A phenylalanine in a surface loop of bacterial riboflavin kinase marks the site addressed by this 69-residue minibinder. The enzyme phosphorylates riboflavin to make flavin mononucleotide. Every structure and outcome here is a computed prediction, untested by experiment.

Target sequence: MGHEGRDADDQDIRRQQAPDSTMRIKGKIAKGIGESGNFLDIPWVNRQLCEKLSFQPWSGTLNIVIDDGDAQQILKEKGKERLVAEQAGFCDALIFPALLNETYQCGIVLPLVPNYSATLIEIVAPIKIKETLGIEDGDEVVVDISL

Starting binder sequence: MVGPFKYEVAERFVRDPRLRRQLEVYAREFGGLTLQEAFAILFAFYQGDYERARRAVRSGAYREDLRRR

Structure prediction before any mutation:
């Protein structure tokens, strides 16, 4: 694949049918507020994530802060799978399959809310990533996101 | 994660001074959360049931509910 790596939005038309594309991002693990499990445990959230990511998410997220200021815009433009809100008061989110550090199955959940931090990426996985992999806040990780 | 909550729902919630005061107390207890973060946690705890969350926060019952997990 090309070294330029950021061409998804410039080539949407040519790749609409079935593009085999990934976007690699790097980020540092950030301390979260530790309460995303409540959201992930809501029955319609859990059901849709299981169906659309093909794994049962552990009740929490790994949060990373990324340097790439364009990544979220690309995700919003290319997102195909949606967490569709089933209760009043919630917005939709985009869902992307992903691999953490080239090996570990995970997914990205990107809330479609106006005040979401432009440098935050939240990762769901079938395991508690920090504990299972022995990684800590501030450690760098690589995420390969299926577009 | 601050859940995917509609911004106006959080704004409406904190318009009630009693709810706002309770969220401020909660936010301070847990290490300086913003009001939106505090709202998001409690709203998700009550599984998006706005009126249940509102009643529990207004009365203070949410404290007991959180202890019971």
């Amino acid at each position: 694949m090309g070294h330029e790596g950021r061409d998804a939005d410039d080539q949407d038309i040519r790749r609409q049918q079935a593009p085999d594309s990934t976007m690699r991002i790097k980020g540092k693990i950030a301390k979260g507020i530790g309460e995303s499990g409540n959201f992930l445990d809501i029955p319609w959230v859990n059901r849709q994530l299981c169906e659309k990511l093909s794994f049962q998410p552990w009740s929490g997220t790994l949060n990373i802060v990324i340097d790439d200021g364009d990544a979220q815009q690309i995700l919003k433009e290319k997102g195909k799978e949606r967490l569709v809100a089933e209760q009043a008061g919630f917005c939709d989110a985009l869902i992307f399959p992903a691999l953490l550090n080239e090996t570990y199955q995970c997914g990205i959940v990107l809330p479609l809310v106006p005040n979401y931090s432009a440098t935050l990426i939240e990762i769901v996985a079938p395991i508690k990533i920090k504990e299972t992999l022995g990684i800590e806040d501030g450690d760098e990780v690589v995420v390969d996101i299926s577009l | 994660m601050v859940g995917p909550f509609k911004y106006e729902v959080a704004e409406r919630f904190v318009r009630d001074p009693r709810l706002r005061r309770q969220l401020e107390v909660y936010a301070r207890e847990f290490g300086g959360l913003t009001l939106q973060e505090a709202f998001a946690i409690l709203f998700a705890f009550y599984q998006g049931d706005y009126e249940r969350a509102r009643r529990a926060v207004r009365s203070g019952a949410y404290r007991e509910d959180l202890r019971r997990r």

That phenylalanine is target F90. The binder's N-terminal loop runs beside it, forming backbone hydrogen bonds with target G89 and C91, while the binder's third helix lies against target I33, E35, N38 and F90. Each trial makes one swap in the baseline, the best design so far, and is compared with it.

What happens with F5H, which replaces a binder loop phenylalanine resting on target F90? The variant is a poorer predicted binder, and the baseline stays. It cannot be placed reliably on the target, so its contacts are unknown. Histidine is more polar than phenylalanine and may be a less suitable neighbour for the nonpolar target ring.

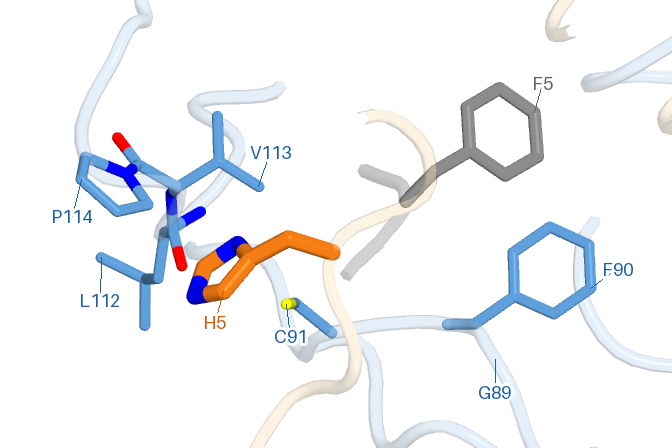
F5H laid onto the baseline pose near target G89, F90 and C91, with the old side chain gray, the new one orange and target residues blue. Dashes in these pictures mark polar contacts in a single prediction; some don't hold up in repeat predictions, and the text doesn't count them.

Binder P4, in the same loop, touches target F39, C91 and P111 and shares a backbone hydrogen bond with C91, so how does P4R fare? This swap gives a poorer predicted binder with no dependable pose. A likely reason is that arginine brings a charge into a largely hydrophobic patch.

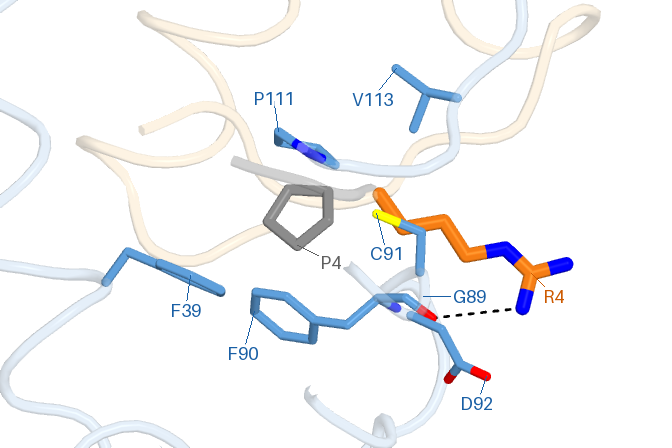
P4R among target residues including F39, F90, C91 and P111.

What does G48N do to a binder loop glycine that only grazes target Q87, A88 and F90? It makes a poorer predicted binder whose placement is uncertain. Glycine allows tight turns and takes up almost no room, and the loop after the third helix may depend on either property.

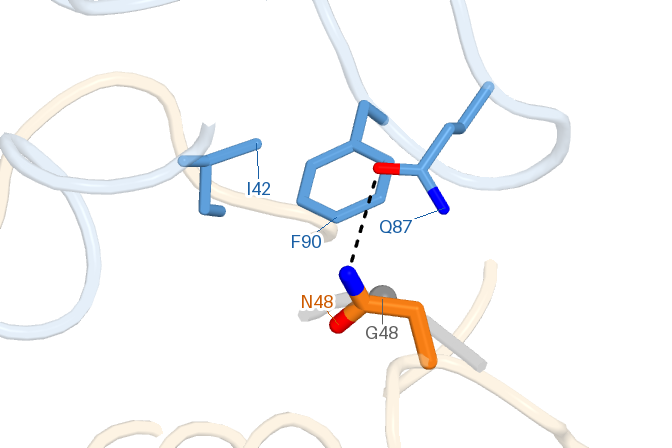
G48N with target I42, Q87 and F90.

Next door, binder Q47 forms a backbone hydrogen bond with target Q87; what follows from Q47V? The result is a poorer predicted binder, and no trustworthy pose emerges. Valine branches close to the main chain, so it may disfavor the loop shape that supports this bond.

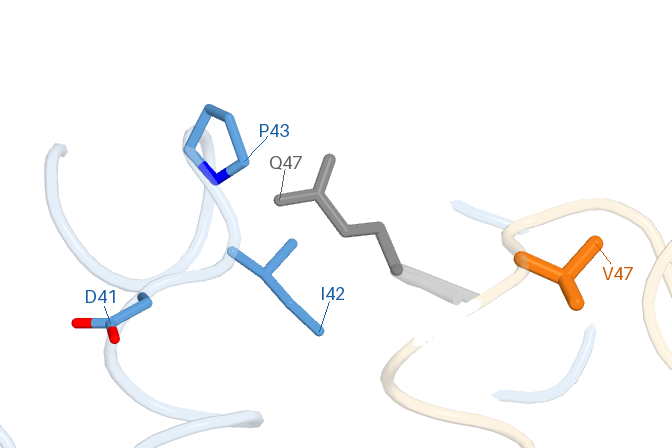
Q47V laid onto the baseline pose beside target D41, I42 and P43.

How does the design respond to Y7P, which replaces a tyrosine in the binder's first helix that leans on target N115? It becomes a better predicted binder, and Y7P joins the baseline. The proline rests on target P114, and binder P4 gains contact with target F90. Proline is often comfortable at the start of a helix, where it may steady the preceding loop against the target.

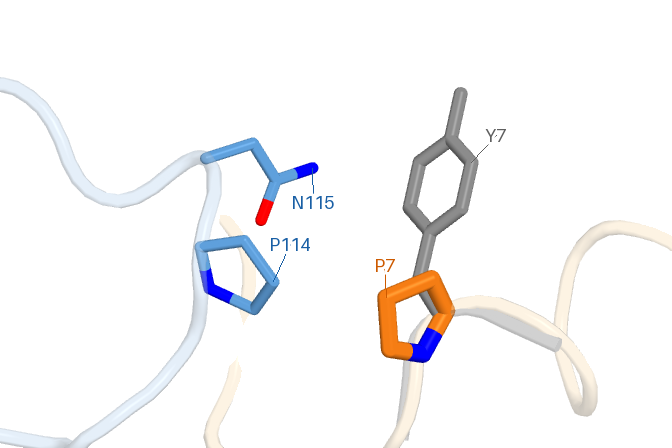
Y7P with target P114 and N115.

With binder G48 now brushing target Q87 and F90, what comes of G48H? A poorer predicted binder results, with no clear position on the target. As with asparagine, the added side chain may crowd the turn or restrict its backbone.

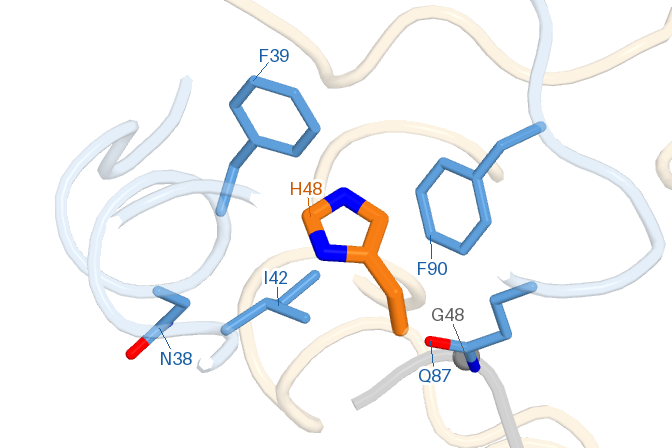
G48H with target N38, F39, I42, Q87 and F90.

How does G48N fare at that same lightly touching glycine when the binder carries Y7P? Against this baseline it is a far poorer predicted binder, again without a reliable pose. Asparagine loses ground in both backgrounds, which suggests that glycine matters here for its size or backbone freedom despite its faint contacts.

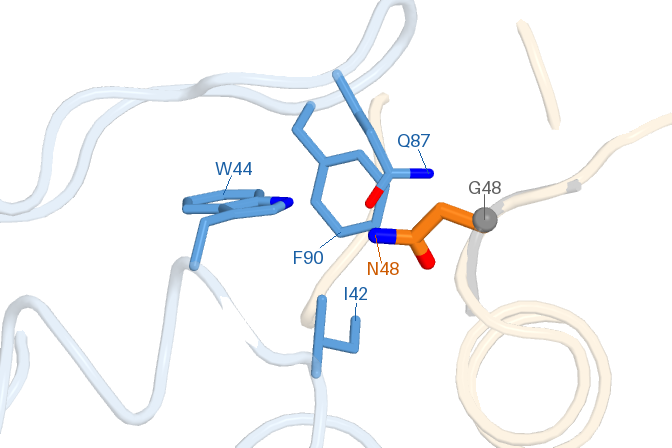
G48N laid onto the baseline pose near target I42, W44, Q87 and F90.

Binder F13 sits in the first helix and has no lasting contact with the target, so what does F13V do? It yields a far poorer predicted binder that cannot be docked with confidence. Interface contacts do not explain this. The ring may fill the binder's own core, where the smaller valine would leave a cavity.

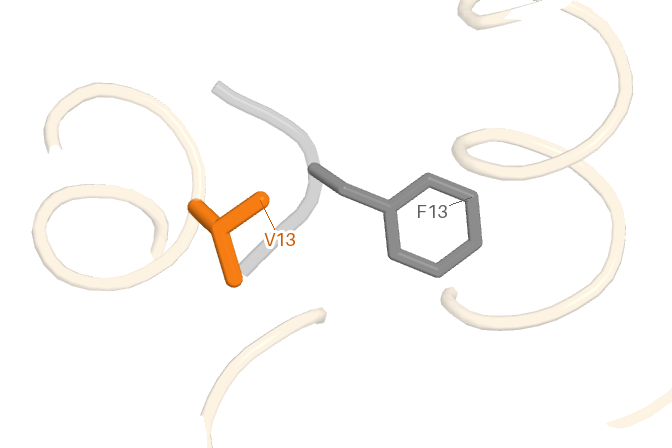
F13V, with no target residue close enough to be drawn.

What is the effect of F5V on the binder loop position whose ring lies against target F90? The variant is a far better predicted binder, and F5V is carried forward with Y7P. Valine keeps the F90 contact. Binder M1 now reaches target P111, binder V2 meets target I33, and binder I41 gains a backbone hydrogen bond with target N38. In exchange, binder P4, V9 and I41 lose their packing against target F90, G89 and I33, respectively. Smaller than phenylalanine and less polar than histidine, valine may let the whole N-terminal segment settle more favorably.

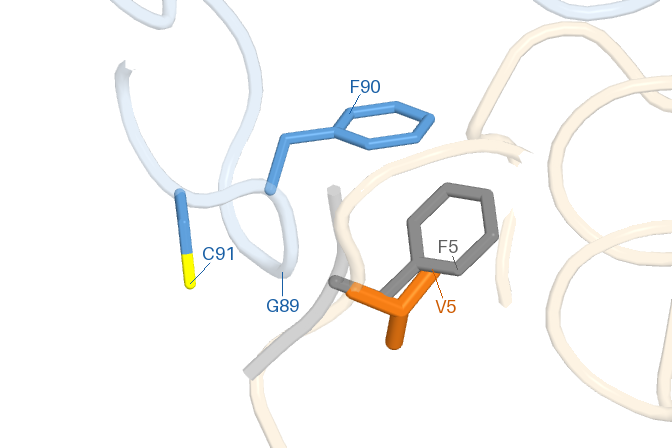
F5V with target G89, F90 and C91.

Binder L33 lies in a loop against target I33; what happens when L33A shortens it? Predicted binding is about the same, and the baseline keeps leucine. Alanine only skims target I33, while binder P4 picks up packing against target C91. The leucine may be dispensable because other binder residues also cover that isoleucine.

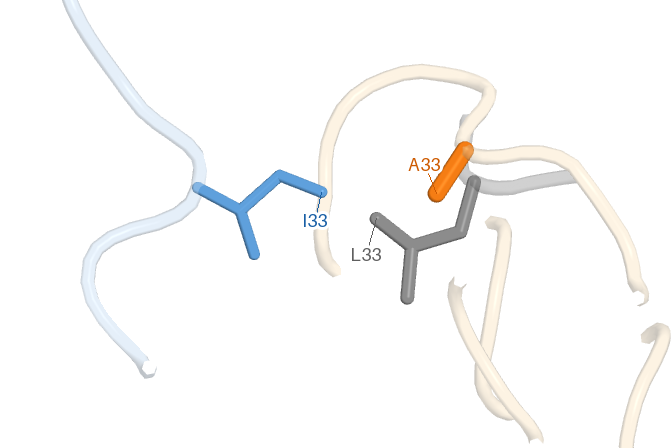
L33A in the binder beside target I33.

What about K6S, where the binder's loop lysine lies along target G89, F90 and C91 and shares a backbone hydrogen bond with G89? The variant is a comparable predicted binder and is not kept. Serine loses the packing but retains the hydrogen bond, and binder P4 and V9 gain contacts with target C91 and G89, respectively. This position seems to contribute mainly through its backbone, though the new contacts may also compensate.

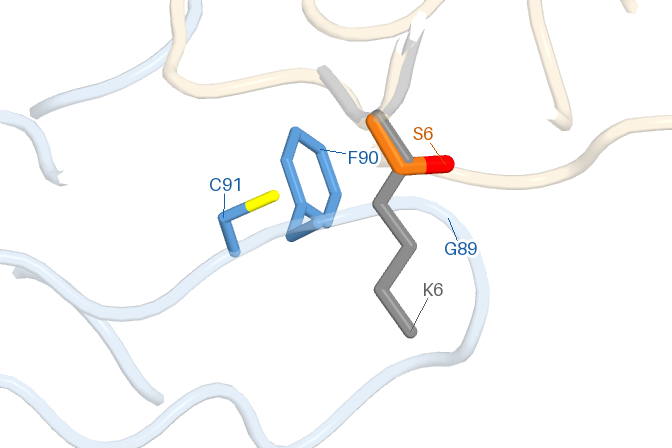
K6S with target G89, F90 and C91.

How does V5I fare, adding one carbon to the binder valine that touches target F90? It produces a poorer predicted binder, so valine stays. Isoleucine still meets F90, and binder V9 gains contact with target G89, but binder M1 loses its backbone hydrogen bond with target T61 and its packing against target V109. Extra bulk here may hinder the seating of the N-terminus, which would also fit valine's advantage over phenylalanine.

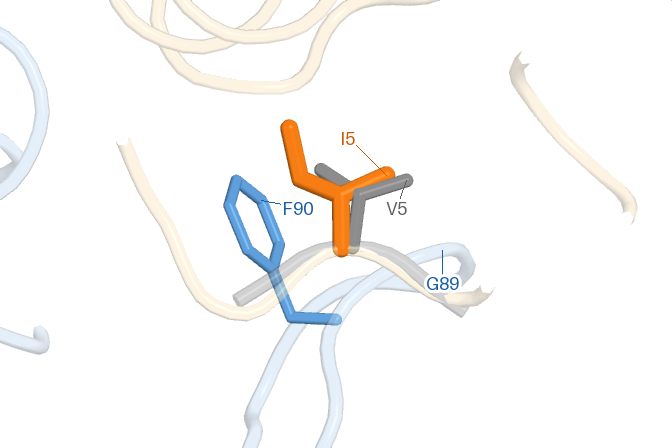
V5I with target G89 and F90.

In the binder's second helix, F30 rests on target I33 and E35, so what does the hydroxyl of F30Y bring? The design is neither a better nor a poorer predicted binder, and the baseline is unchanged. Tyrosine keeps the packing and adds hydrogen bonds to target E35 and the backbone of target I33. Such bonds may do little more than replace those the same groups would make with water.

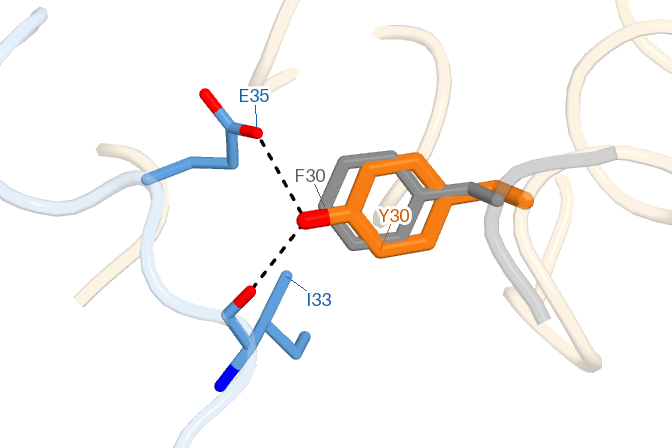
F30Y with target I33 and E35.

Binder M1 nestles against target F39, V109, P111 and E122, with backbone hydrogen bonds to target S36, T61 and E122; what does M1I change? It leaves an equivalent predicted binder, and methionine is retained. Isoleucine keeps the packing against F39, P111 and E122 and the bond to E122, but loses the rest. Those shared contacts may be enough to anchor the chain's end.

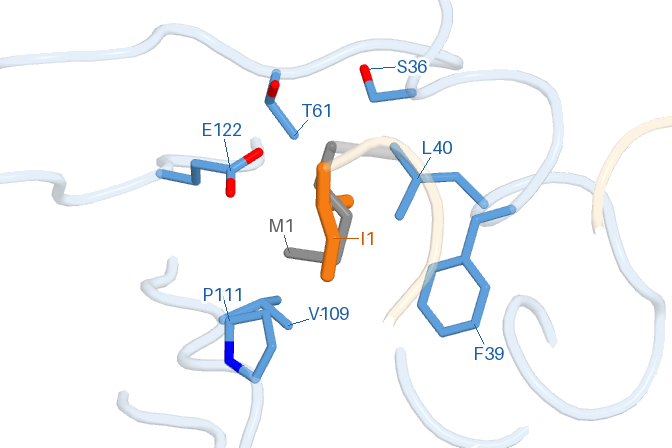
M1I among target S36, F39, L40, T61, V109, P111 and E122.

What follows from P4L, at the binder proline that touches target F39 and P111 and pairs its backbone with target C91? This is a better predicted binder, and P4L enters the baseline. Leucine preserves those interactions and also reaches target L83. Binder M1 rearranges, gaining packing against target S36, L40 and T61 while giving up its bond to T61 and its packing against P111 and E122. Leucine probably fills the hydrophobic patch more fully than proline, without arginine's charge.

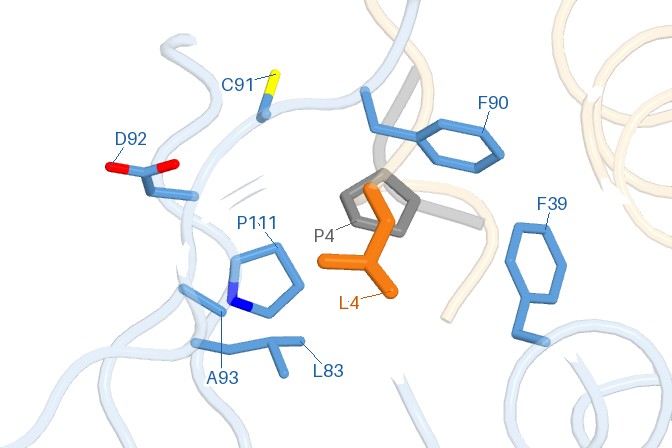
P4L among target residues including F39, L83, C91 and P111.

How does Q47K affect the binder loop glutamine with its backbone hydrogen bond to target Q87? Predicted binding hardly moves, and glutamine stays. Lysine maintains the bond and adds contact with target I42. Like glutamine and unlike valine, it is long and unbranched near the backbone, which may be what this loop tolerates.

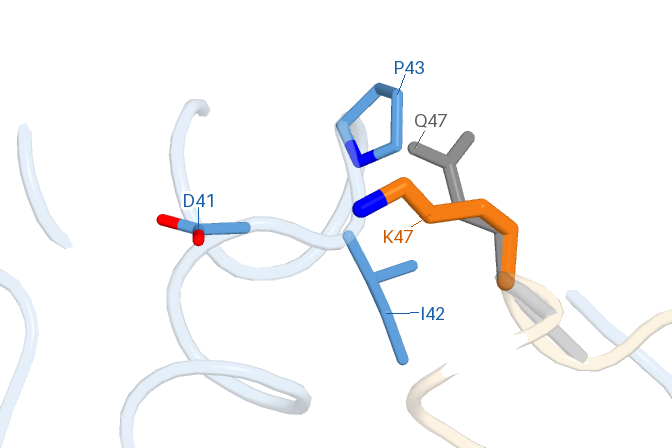
Q47K with target D41, I42 and P43.

Binder A40, in the third helix, makes only glancing contact with target F39, so what happens with A40L? The swap gives a far poorer predicted binder. Leucine still hardly touches F39, and the binder shifts on the target. Binder L4 trades target F39 for F90, and binder F30 leaves target I33 and E35, although binder M1 gains a backbone hydrogen bond with target S36. The larger side chain appears not to fit without displacing other parts of the interface.

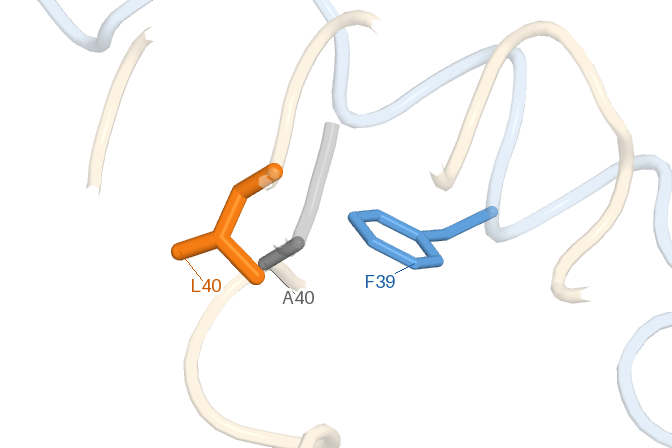
A40L with target F39.

What does A40I do at that same alanine on the fringe of target F39? It too is a far poorer predicted binder, and alanine remains. Isoleucine does make firm contact with F39, but binder V2, P7 and F30 lose their contacts with target F39, V113 and I33, respectively. Both swaps suggest that a small residue here lets the surrounding surfaces close together.

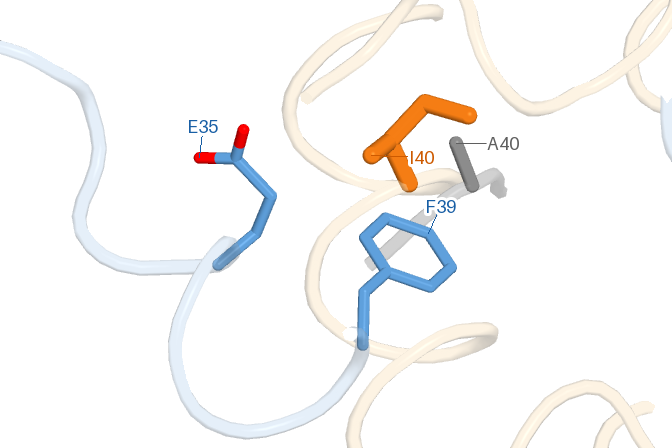
A40I with target E35 and F39.

The best design overall carries P4L, F5V and Y7P. It is a far better predicted binder than the start, and its interface is modelled with confidence.

Final binder sequence: MVGLVKPEVAERFVRDPRLRRQLEVYAREFGGLTLQEAFAILFAFYQGDYERARRAVRSGAYREDLRRR

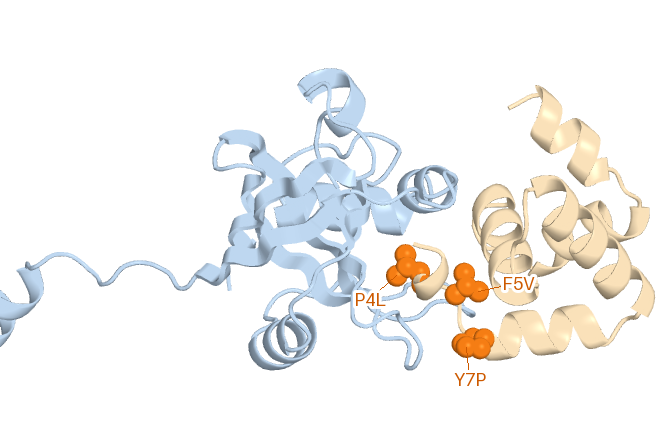
The whole final complex, with the target pale blue, the binder pale orange and the side chains changed by P4L, F5V and Y7P as orange spheres.

The predictions favor a binder whose N-terminal loop pairs its backbone with target G89 and C91 and presents nonpolar side chains of well-matched size. That means leucine at binder position 4 for target F39, L83 and P111, a compact valine at position 5 for target F39 and F90, and proline at position 7 where the helix begins. Methionine or isoleucine serves at position 1. Further along the binder, an aromatic ring at position 30 and I41 cover target I33 and E35, while binder F43 meets target F90 and binder A44 meets target N38 and F39, though positions 41, 43 and 44 are not varied here.

Binder positions 6 and 33 tolerate shorter side chains, position 47 accepts glutamine or lysine, and extra hydrogen bonds at position 30 bring no clear predicted gain. The predictions also favor keeping binder F13, A40 and G48, despite their having little or no contact with the target. They disfavor arginine at position 4, rings or added bulk at position 5, valine at positions 13 and 47, large aliphatic side chains at position 40, and asparagine or histidine in place of the glycine at position 48.